An exposed loop glycine, its backbone open to hydrogen bonding, lies between acidic strands and a leucine-bearing helix on the target, a DUF1902 domain-containing protein from Polynucleobacter. The binder is an antibody Fv. All structures and changes in binding described here come from computational prediction, with no laboratory measurement.

Target: MKHILFVYAEWDYEENVWIASSNDIPGFIAEAESIETLSTKLQSMVPELLLLNERKTDEEIIIEIIARKYVKTQAMSE

Starting design: VH: QVQLVESGGGVVQPGRSLRLSCAASGFKSRGLEEHWVRQAPGKGLEWVAVISRLGKEKYYTDSVKGRFTISRDNSKNTLYLQMNTLRAEDTAVYYCARLLDDPDLLLKNSNAVWGKGTTVTVSS VL: DIQMTQSPSSLSASVGDRVTITCRASQSVVFLLNWYQQKPGKAPKLLIYAASRLQSGVPSRFSGSGSGTDFTLTISSLQPEDFATYYCQQGLDYPLTFGGGTKVEIK

Structure prediction before any mutation:
Amino acid sequence: MKHILFVYAEWDYEENVWIASSNDIPGFIAEAESIETLSTKLQSMVPELLLLNERKTDEEIIIEIIARKYVKTQAMSE
Amino acid sequence: QVQLVESGGGVVQPGRSLRLSCAASGFKSRGLEEHWVRQAPGKGLEWVAVISRLGKEKYYTDSVKGRFTISRDNSKNTLYLQMNTLRAEDTAVYYCARLLDDPDLLLKNSNAVWGKGTTVTVSS
Amino acid sequence: DIQMTQSPSSLSASVGDRVTITCRASQSVVFLLNWYQQKPGKAPKLLIYAASRLQSGVPSRFSGSGSGTDFTLTISSLQPEDFATYYCQQGLDYPLTFGGGTKVEIK
Repeated sequence: MKHILFVYAEWDYEENVWIASSNDIPGFIAEAESIETLSTKLQSMVPELLLLNERKTDEEIIIEIIARKYVKTQAMSE
Repeated sequence: QVQLVESGGGVVQPGRSLRLSCAASGFKSRGLEEHWVRQAPGKGLEWVAVISRLGKEKYYTDSVKGRFTISRDNSKNTLYLQMNTLRAEDTAVYYCARLLDDPDLLLKNSNAVWGKGTTVTVSS
Repeated sequence: DIQMTQSPSSLSASVGDRVTITCRASQSVVFLLNWYQQKPGKAPKLLIYAASRLQSGVPSRFSGSGSGTDFTLTISSLQPEDFATYYCQQGLDYPLTFGGGTKVEIK
């Protein structure tokens, strides 16, 4: 349980980017164009932030990304 | 380059209201976090308020809770501070500040871009 | 609230001197500690974030260290343009708080 960290991503409909934050990773905030890009950023950023936070572990860190974006099914006018 | 310009300061009597604005210009100038920080004459810096990028989180220093409201108009890229029931101790230069996107590493509550300030004087 | 105590409140030094400014938090702020420079009549400028990370465009003579409650800003070789007041600021918990400032005067 202590090796699973939650990241919440919300879509900015005006800038078309994900805005990510976490209660489990102090100071973390990120912008990403896609969940794939966010995942790549997390893989590099989170170990550094945890090291700065003095939270070392020998276990692999698992990051659960919880993302929310609303989409409409109706077509927009051309 | 990103520039922030505050406006709306002035001399007012205690109990009155003012609305400060902070207009941003420059390409991709929208902040991830937007803050107000004030500095009383001859004194140090005091953090006042923050609003998150999506507007869902707002926090205030205790001395202004219930009197000041931070808000943003995304279509105008403008940050506001509505200041009600002003007191003499609110006299200060008010700065807006923003955390802008940094492709390497972003950390909350670290303000890279600041406006030039607008002066609020509350006196009888 | 997290109180930030800076020392010294002021200092004078010669060009080329090594200058050290300290900041102590009333409780751990982990690494969420920023340093700002403010020149008279100007807005603050971010120098250091995350205790030790240098902001883009800031000269390498500035460095930051520390974690938890004790933090240090160092200017390795003081220059005439470094005349300013320096503030630390914790970014962990609201309300955000600044230290009282350190005024650096160049002889």

Numbering is sequential along each chain. Binder residues carry VH or VL, and unprefixed residues belong to the target. Each candidate is built on and compared with the reference, the best design so far, and its replacements are kept only if it comes out ahead.

## Candidate 1

Replacing F with W at VL position 31, together with R to K at VL position 53, is predicted to be tolerated. The larger ring still rests on L49, L52 and N53 and also reaches P26. The lysine preserves the salt bridge to E48 and meets L52. Both positions retain their chemistry, and the added contacts bring no evident gain.

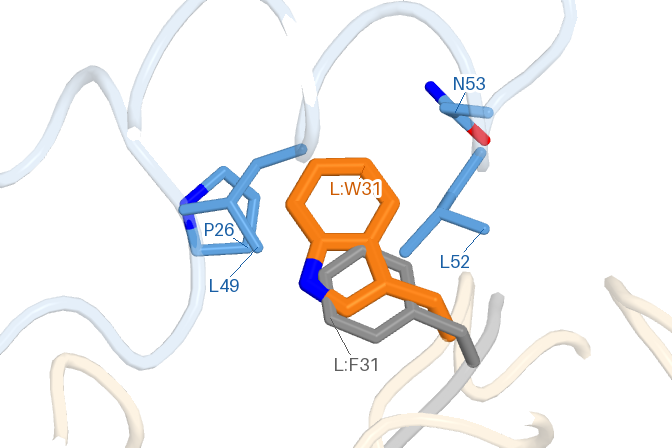
F to W at VL position 31 beside P26, L49, L52 and N53, with the old side chain gray, the new one orange and target residues blue. The close-ups each come from a single predicted structure, whose polar contacts are dashed; the text follows the consensus of the predictions, so the two can differ.

## Candidate 2

D to N at VH position 101 is disfavored by the calculation. The aspartate, in CDR-H3, lies near the similarly charged E31, so neutralizing it might seem helpful. The variant cannot be placed reliably, however, and the starting contacts do not explain the loss.

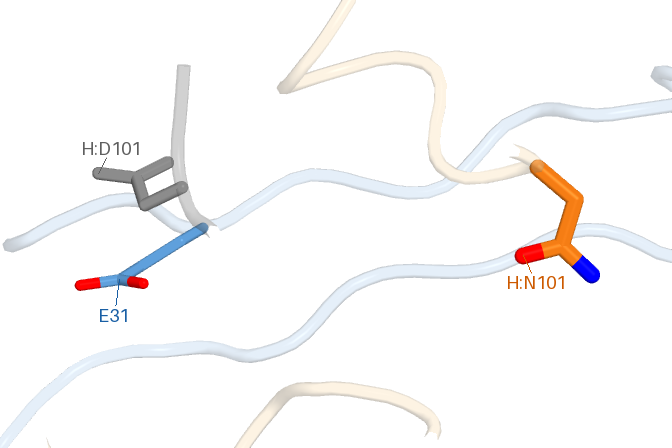
D to N at VH position 101 near E31, overlaid on the reference pose.

## Candidate 3

L to M at VH position 105 with L to N at VH position 106 underperforms in silico. In the reference, the first leucine covers M45 and L49, and the second lies against I29. Disturbed hydrophobic packing is a plausible cause, but the new pose is uncertain and neither replacement is isolated.

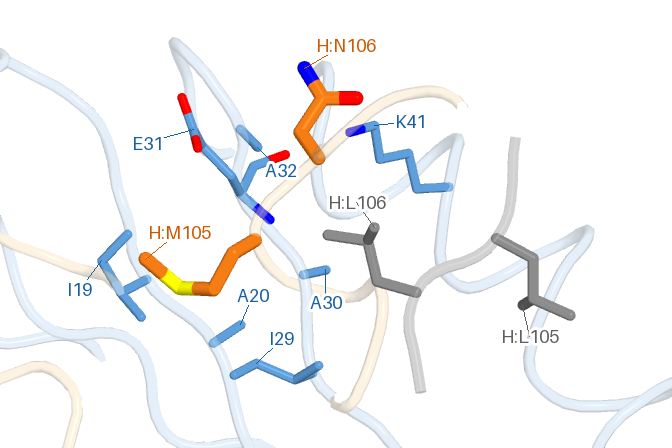
L to M at VH position 105 and L to N at VH position 106, overlaid on the reference pose near I29, A30, E31 and K41.

## Candidate 4

R to K at VH position 30 is predicted to be harmless. This CDR-H1 arginine pairs with D12 and E14 and leans on E15. Lysine keeps the E14 and E15 contacts, suggesting that the bridge to D12 is dispensable here.

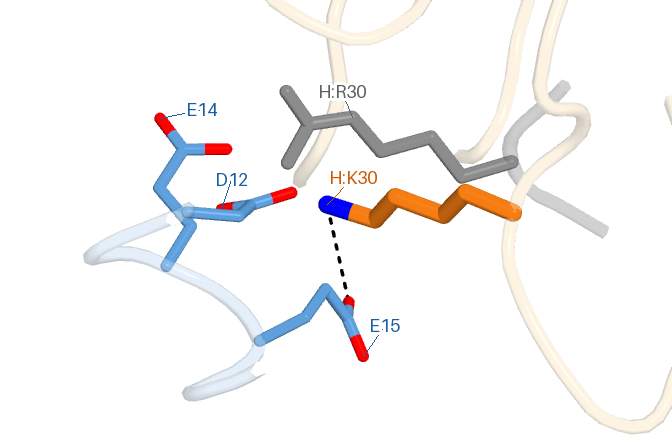
R to K at VH position 30 with D12, E14 and E15.

## Candidate 5

The calculation disfavors L to E at VH position 32. The leucine sits against I29, whereas the glutamate variant has no dependable pose. A carboxylate probably fits poorly against a hydrophobic residue on an already acidic face.

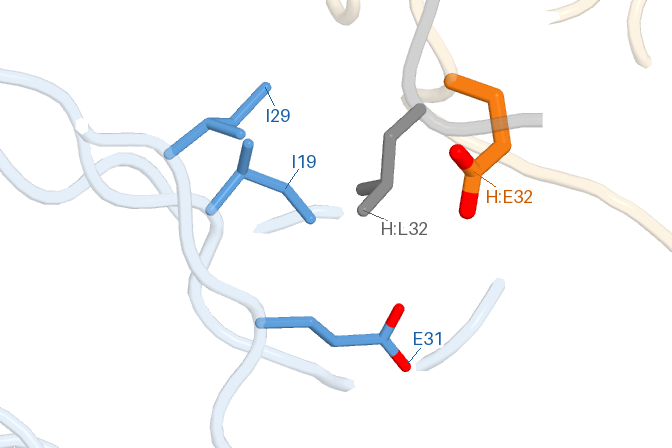
L to E at VH position 32, overlaid on the reference pose near I19, I29 and E31.

## Candidate 6

L to A at VH position 32 plus K to T at VH position 108 comes out behind in the prediction. Both original residues touch I29, and VH K108 also forms a main-chain hydrogen bond with G27. Shorter side chains could leave I29 uncovered, and branched threonine might distort the backbone pairing, but the model is too uncertain to show either.

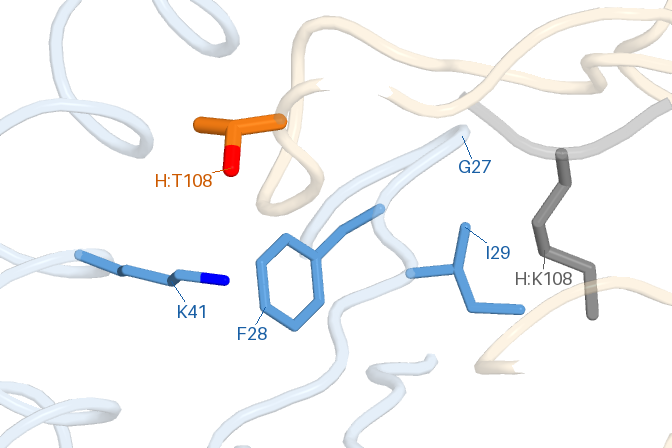
K to T at VH position 108, overlaid on the reference pose near G27, F28, I29 and K41.

## Candidate 7

L to A at VH position 106 is predicted to be strongly advantageous and is carried forward. Leucine presses against I29, while alanine only grazes G27, I29 and M45. Meanwhile, VH D101 gains a salt bridge to K41 and a hydrogen bond to the E31 backbone. Removing bulk appears to let CDR-H3 settle where this aspartate can engage.

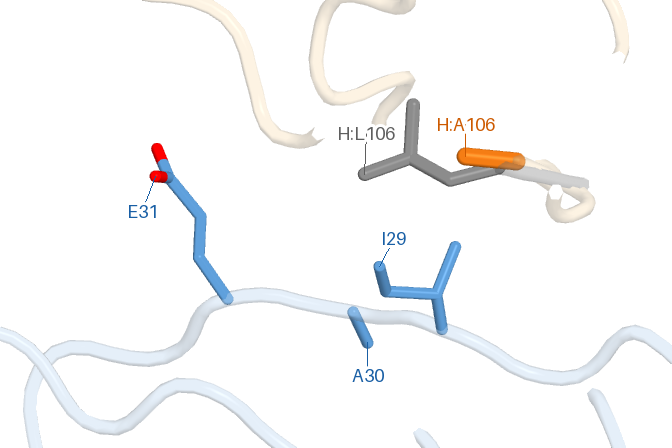
L to A at VH position 106 beside I29, A30 and E31.

## Candidate 8

With L to M at VH position 99 and A to L at VH position 106, the design underperforms in silico. Either side chain at VH position 99 merely brushes I29. The restored leucine contacts I29 and A30, but VH D101 loses its hold on E31, consistent with bulk at VH position 106 displacing the loop.

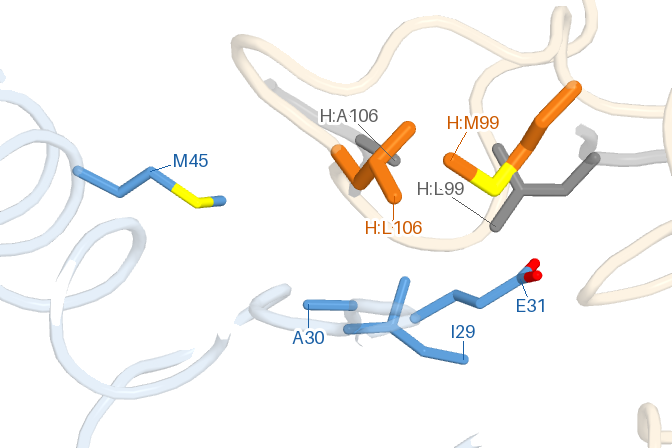
A to L at VH position 106 and L to M at VH position 99 with I29, A30, E31 and M45.

## Candidate 9

D to K at VH position 104 with R to M at VL position 53 is predicted to be very damaging. VH D104 only skims M45, whereas VL R53 forms a salt bridge with E48 that methionine cannot make. No reliable pose emerges, and either the missing bridge or the charge reversal in CDR-H3 could be responsible.

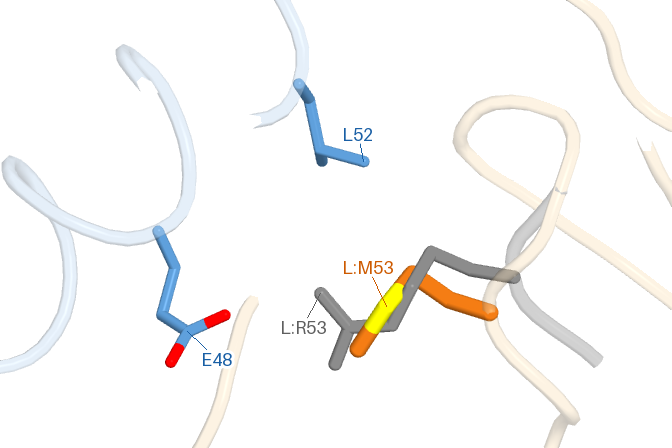
R to M at VL position 53 near E48 and L52.

## Candidate 10

R to S at VH position 53 falls far behind in the prediction. This CDR-H2 arginine bridges D12 and E31 while lying against I19. Serine has neither the charge nor the reach, which likely explains why the model finds no convincing placement.

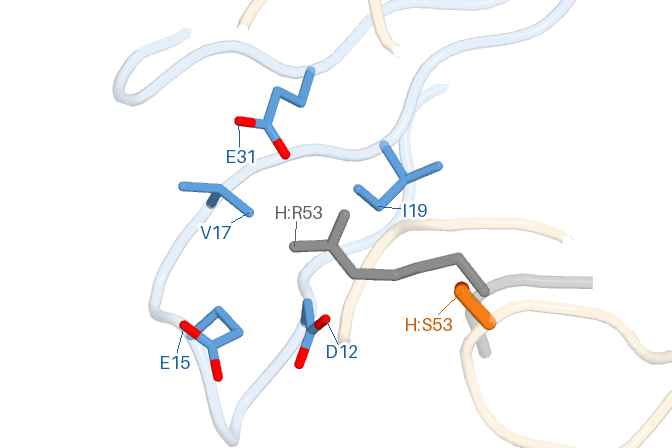
R to S at VH position 53, overlaid on the reference pose near D12, I19 and E31.

## Candidate 11

The calculation strongly disfavors R to E at VH position 53 combined with L to M at VL position 32. The pose is unresolved, but glutamate would presumably be repelled by D12 and E31, the arginine's former partners. VL L32 covers P26 and G27 in the reference, and the effect of replacing it cannot be separated.

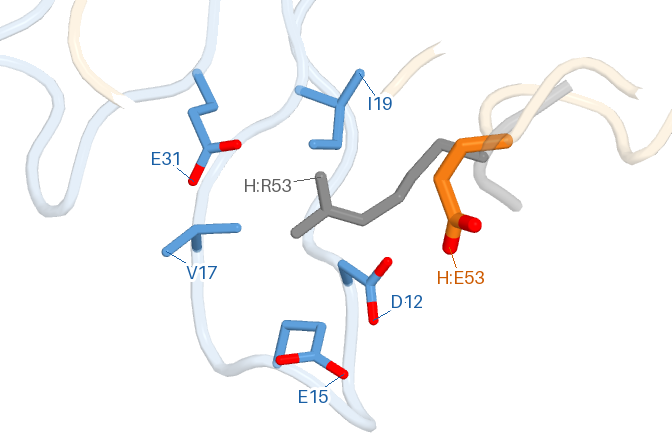
R to E at VH position 53 near D12, I19 and E31.

## Candidate 12

K to R at VH position 56 is predicted to be harmful. Both side chains pair with E10, and the lysine's close approach to the positive R68 disappears with arginine. These contacts leave the decline unexplained.

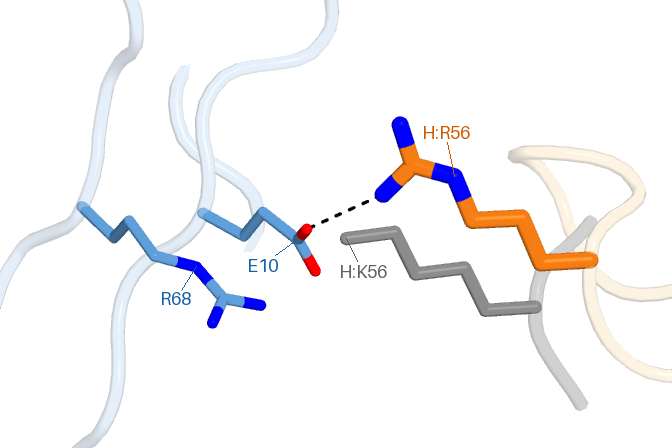
K to R at VH position 56 with E10 and R68.

## Candidate 13

S to R at VH position 29 with D to N at VH position 101 underperforms severely in silico. The serine has no stable target contact, whereas the aspartate now pairs with K41. Although the variant's pose is uncertain, losing that charge is a reasonable suspect, since asparagine alone is also disfavored in candidate 2.

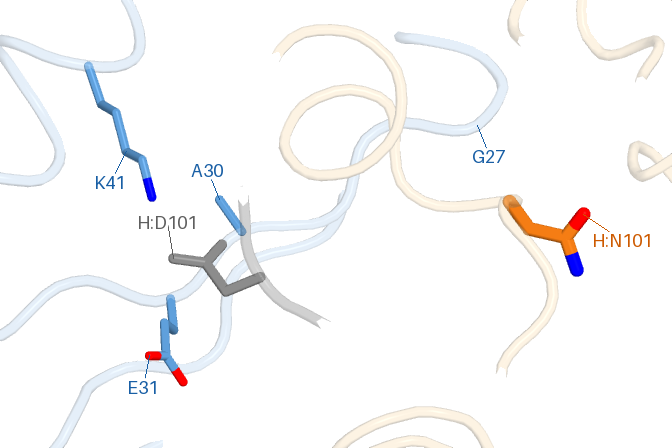
D to N at VH position 101, overlaid on the reference pose near G27, A30, E31 and K41.

## Candidate 14

D to S at VH position 101 and L to Y at VH position 105 are together predicted to be highly damaging. Serine cannot form the K41 salt bridge, and tyrosine may be too large for the leucine's place on M45 and L49. Neither effect is isolated, and the model gives no trustworthy arrangement.

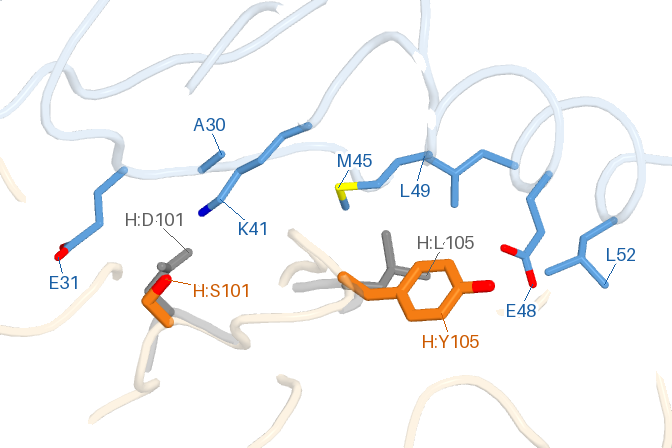
L to Y at VH position 105 and D to S at VH position 101 near E31, K41, M45 and L49.

## Candidate 15

S to R at VH position 29 with V to Q at VL position 30 comes out ahead in the prediction, and both replacements enter the reference. Unlike the unengaged serine, arginine lies along E15 and V17 and forms salt bridges with E31 and E33. Glutamine turns a marginal contact with N53 into a hydrogen bond and also meets P26. Elsewhere, VH R30 gains a backbone hydrogen bond with E15, and VH L54 reaches I19. Either longer side chain may contribute, and the result suggests that VH R29 is not the main liability in candidate 13.

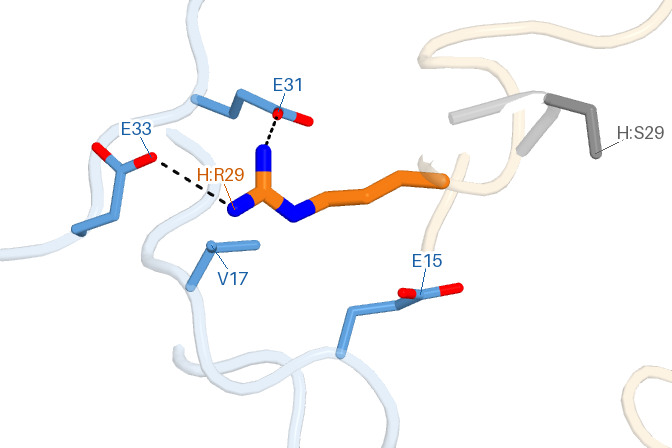
S to R at VH position 29 with E15, V17, E31 and E33, the earlier binder overlaid on the new pose.

## Candidate 16

N to L at VH position 111 is neutral in the prediction and is not kept. Neither side chain steadily contacts the target. Packing shifts elsewhere, with VH L32 meeting E31, VH A106 meeting I29 and VH L54 leaving I19. VH D101 also loses its packing and hydrogen bond with E31, so these may be replaceable.

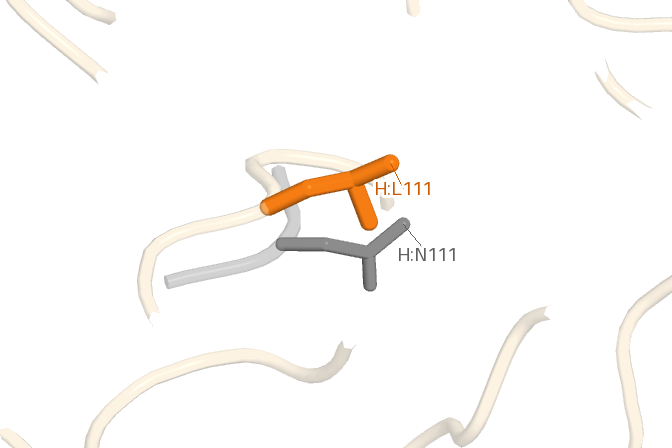
N to L at VH position 111, with no target residue near enough to draw.

## Candidate 17

F to S at VL position 31 with L to F at VL position 32 is disfavored by the calculation. Of the original ring's contacts with L49, L52 and N53, serine retains only L52. The new phenylalanine keeps P26 and G27 and adds N53, while VL Q30 loses its P26 contact and N53 hydrogen bond. The backbone bond between VH R30 and E15 also disappears. New packing of VH K108 on F28 and VL A50 on L52 apparently fails to compensate.

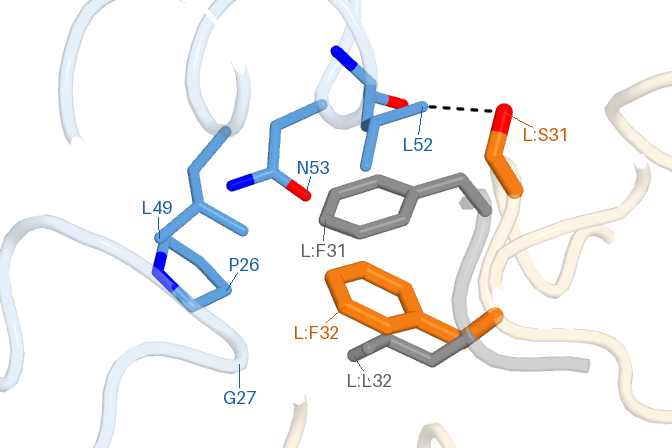
F to S at VL position 31 and L to F at VL position 32 with P26, G27, L49, L52 and N53.

## Final design

Candidate 15 is the best overall, carrying S to R at VH position 29, L to A at VH position 106 and V to Q at VL position 30. It far outperforms the start in silico, with moderate confidence in its modelled interface.

Final sequence: VH: QVQLVESGGGVVQPGRSLRLSCAASGFKRRGLEEHWVRQAPGKGLEWVAVISRLGKEKYYTDSVKGRFTISRDNSKNTLYLQMNTLRAEDTAVYYCARLLDDPDLALKNSNAVWGKGTTVTVSS VL: DIQMTQSPSSLSASVGDRVTITCRASQSVQFLLNWYQQKPGKAPKLLIYAASRLQSGVPSRFSGSGSGTDFTLTISSLQPEDFATYYCQQGLDYPLTFGGGTKVEIK

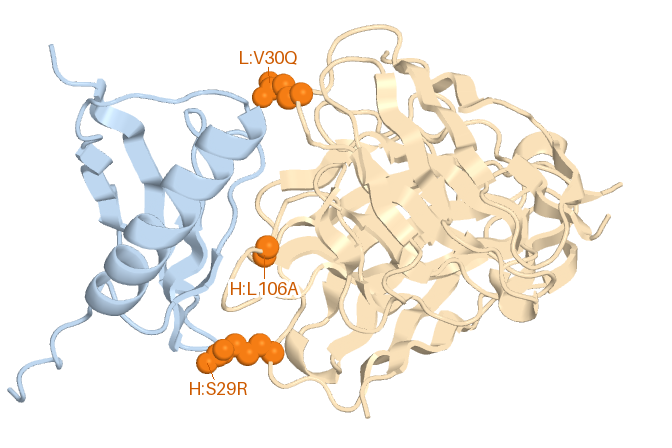
The final complex, with the target pale blue, the binder pale orange and side chains that differ from the start as orange spheres.

The predictions favor positive side chains facing the acidic surface: arginine at VH position 53 above all, lysine at VH position 56, and either at VH position 30. VH R29 and VL Q30 are favored as a pair. In CDR-H3, they prefer a small residue at VH position 106 and aspartate at VH position 101 within reach of K41.

The favored models also keep VH L32 on I29, the VH K108 backbone paired with G27, and VH L105 and an aromatic at VL position 31 against the helix, with a basic residue at VL position 53 opposite E48. Most of these preferences rest on combined replacements. The predictions argue against acidic residues at VH positions 32 and 53, a neutral residue at VH position 101, leucine's bulk at VH position 106, and moving the aromatic ring from VL position 31 to 32.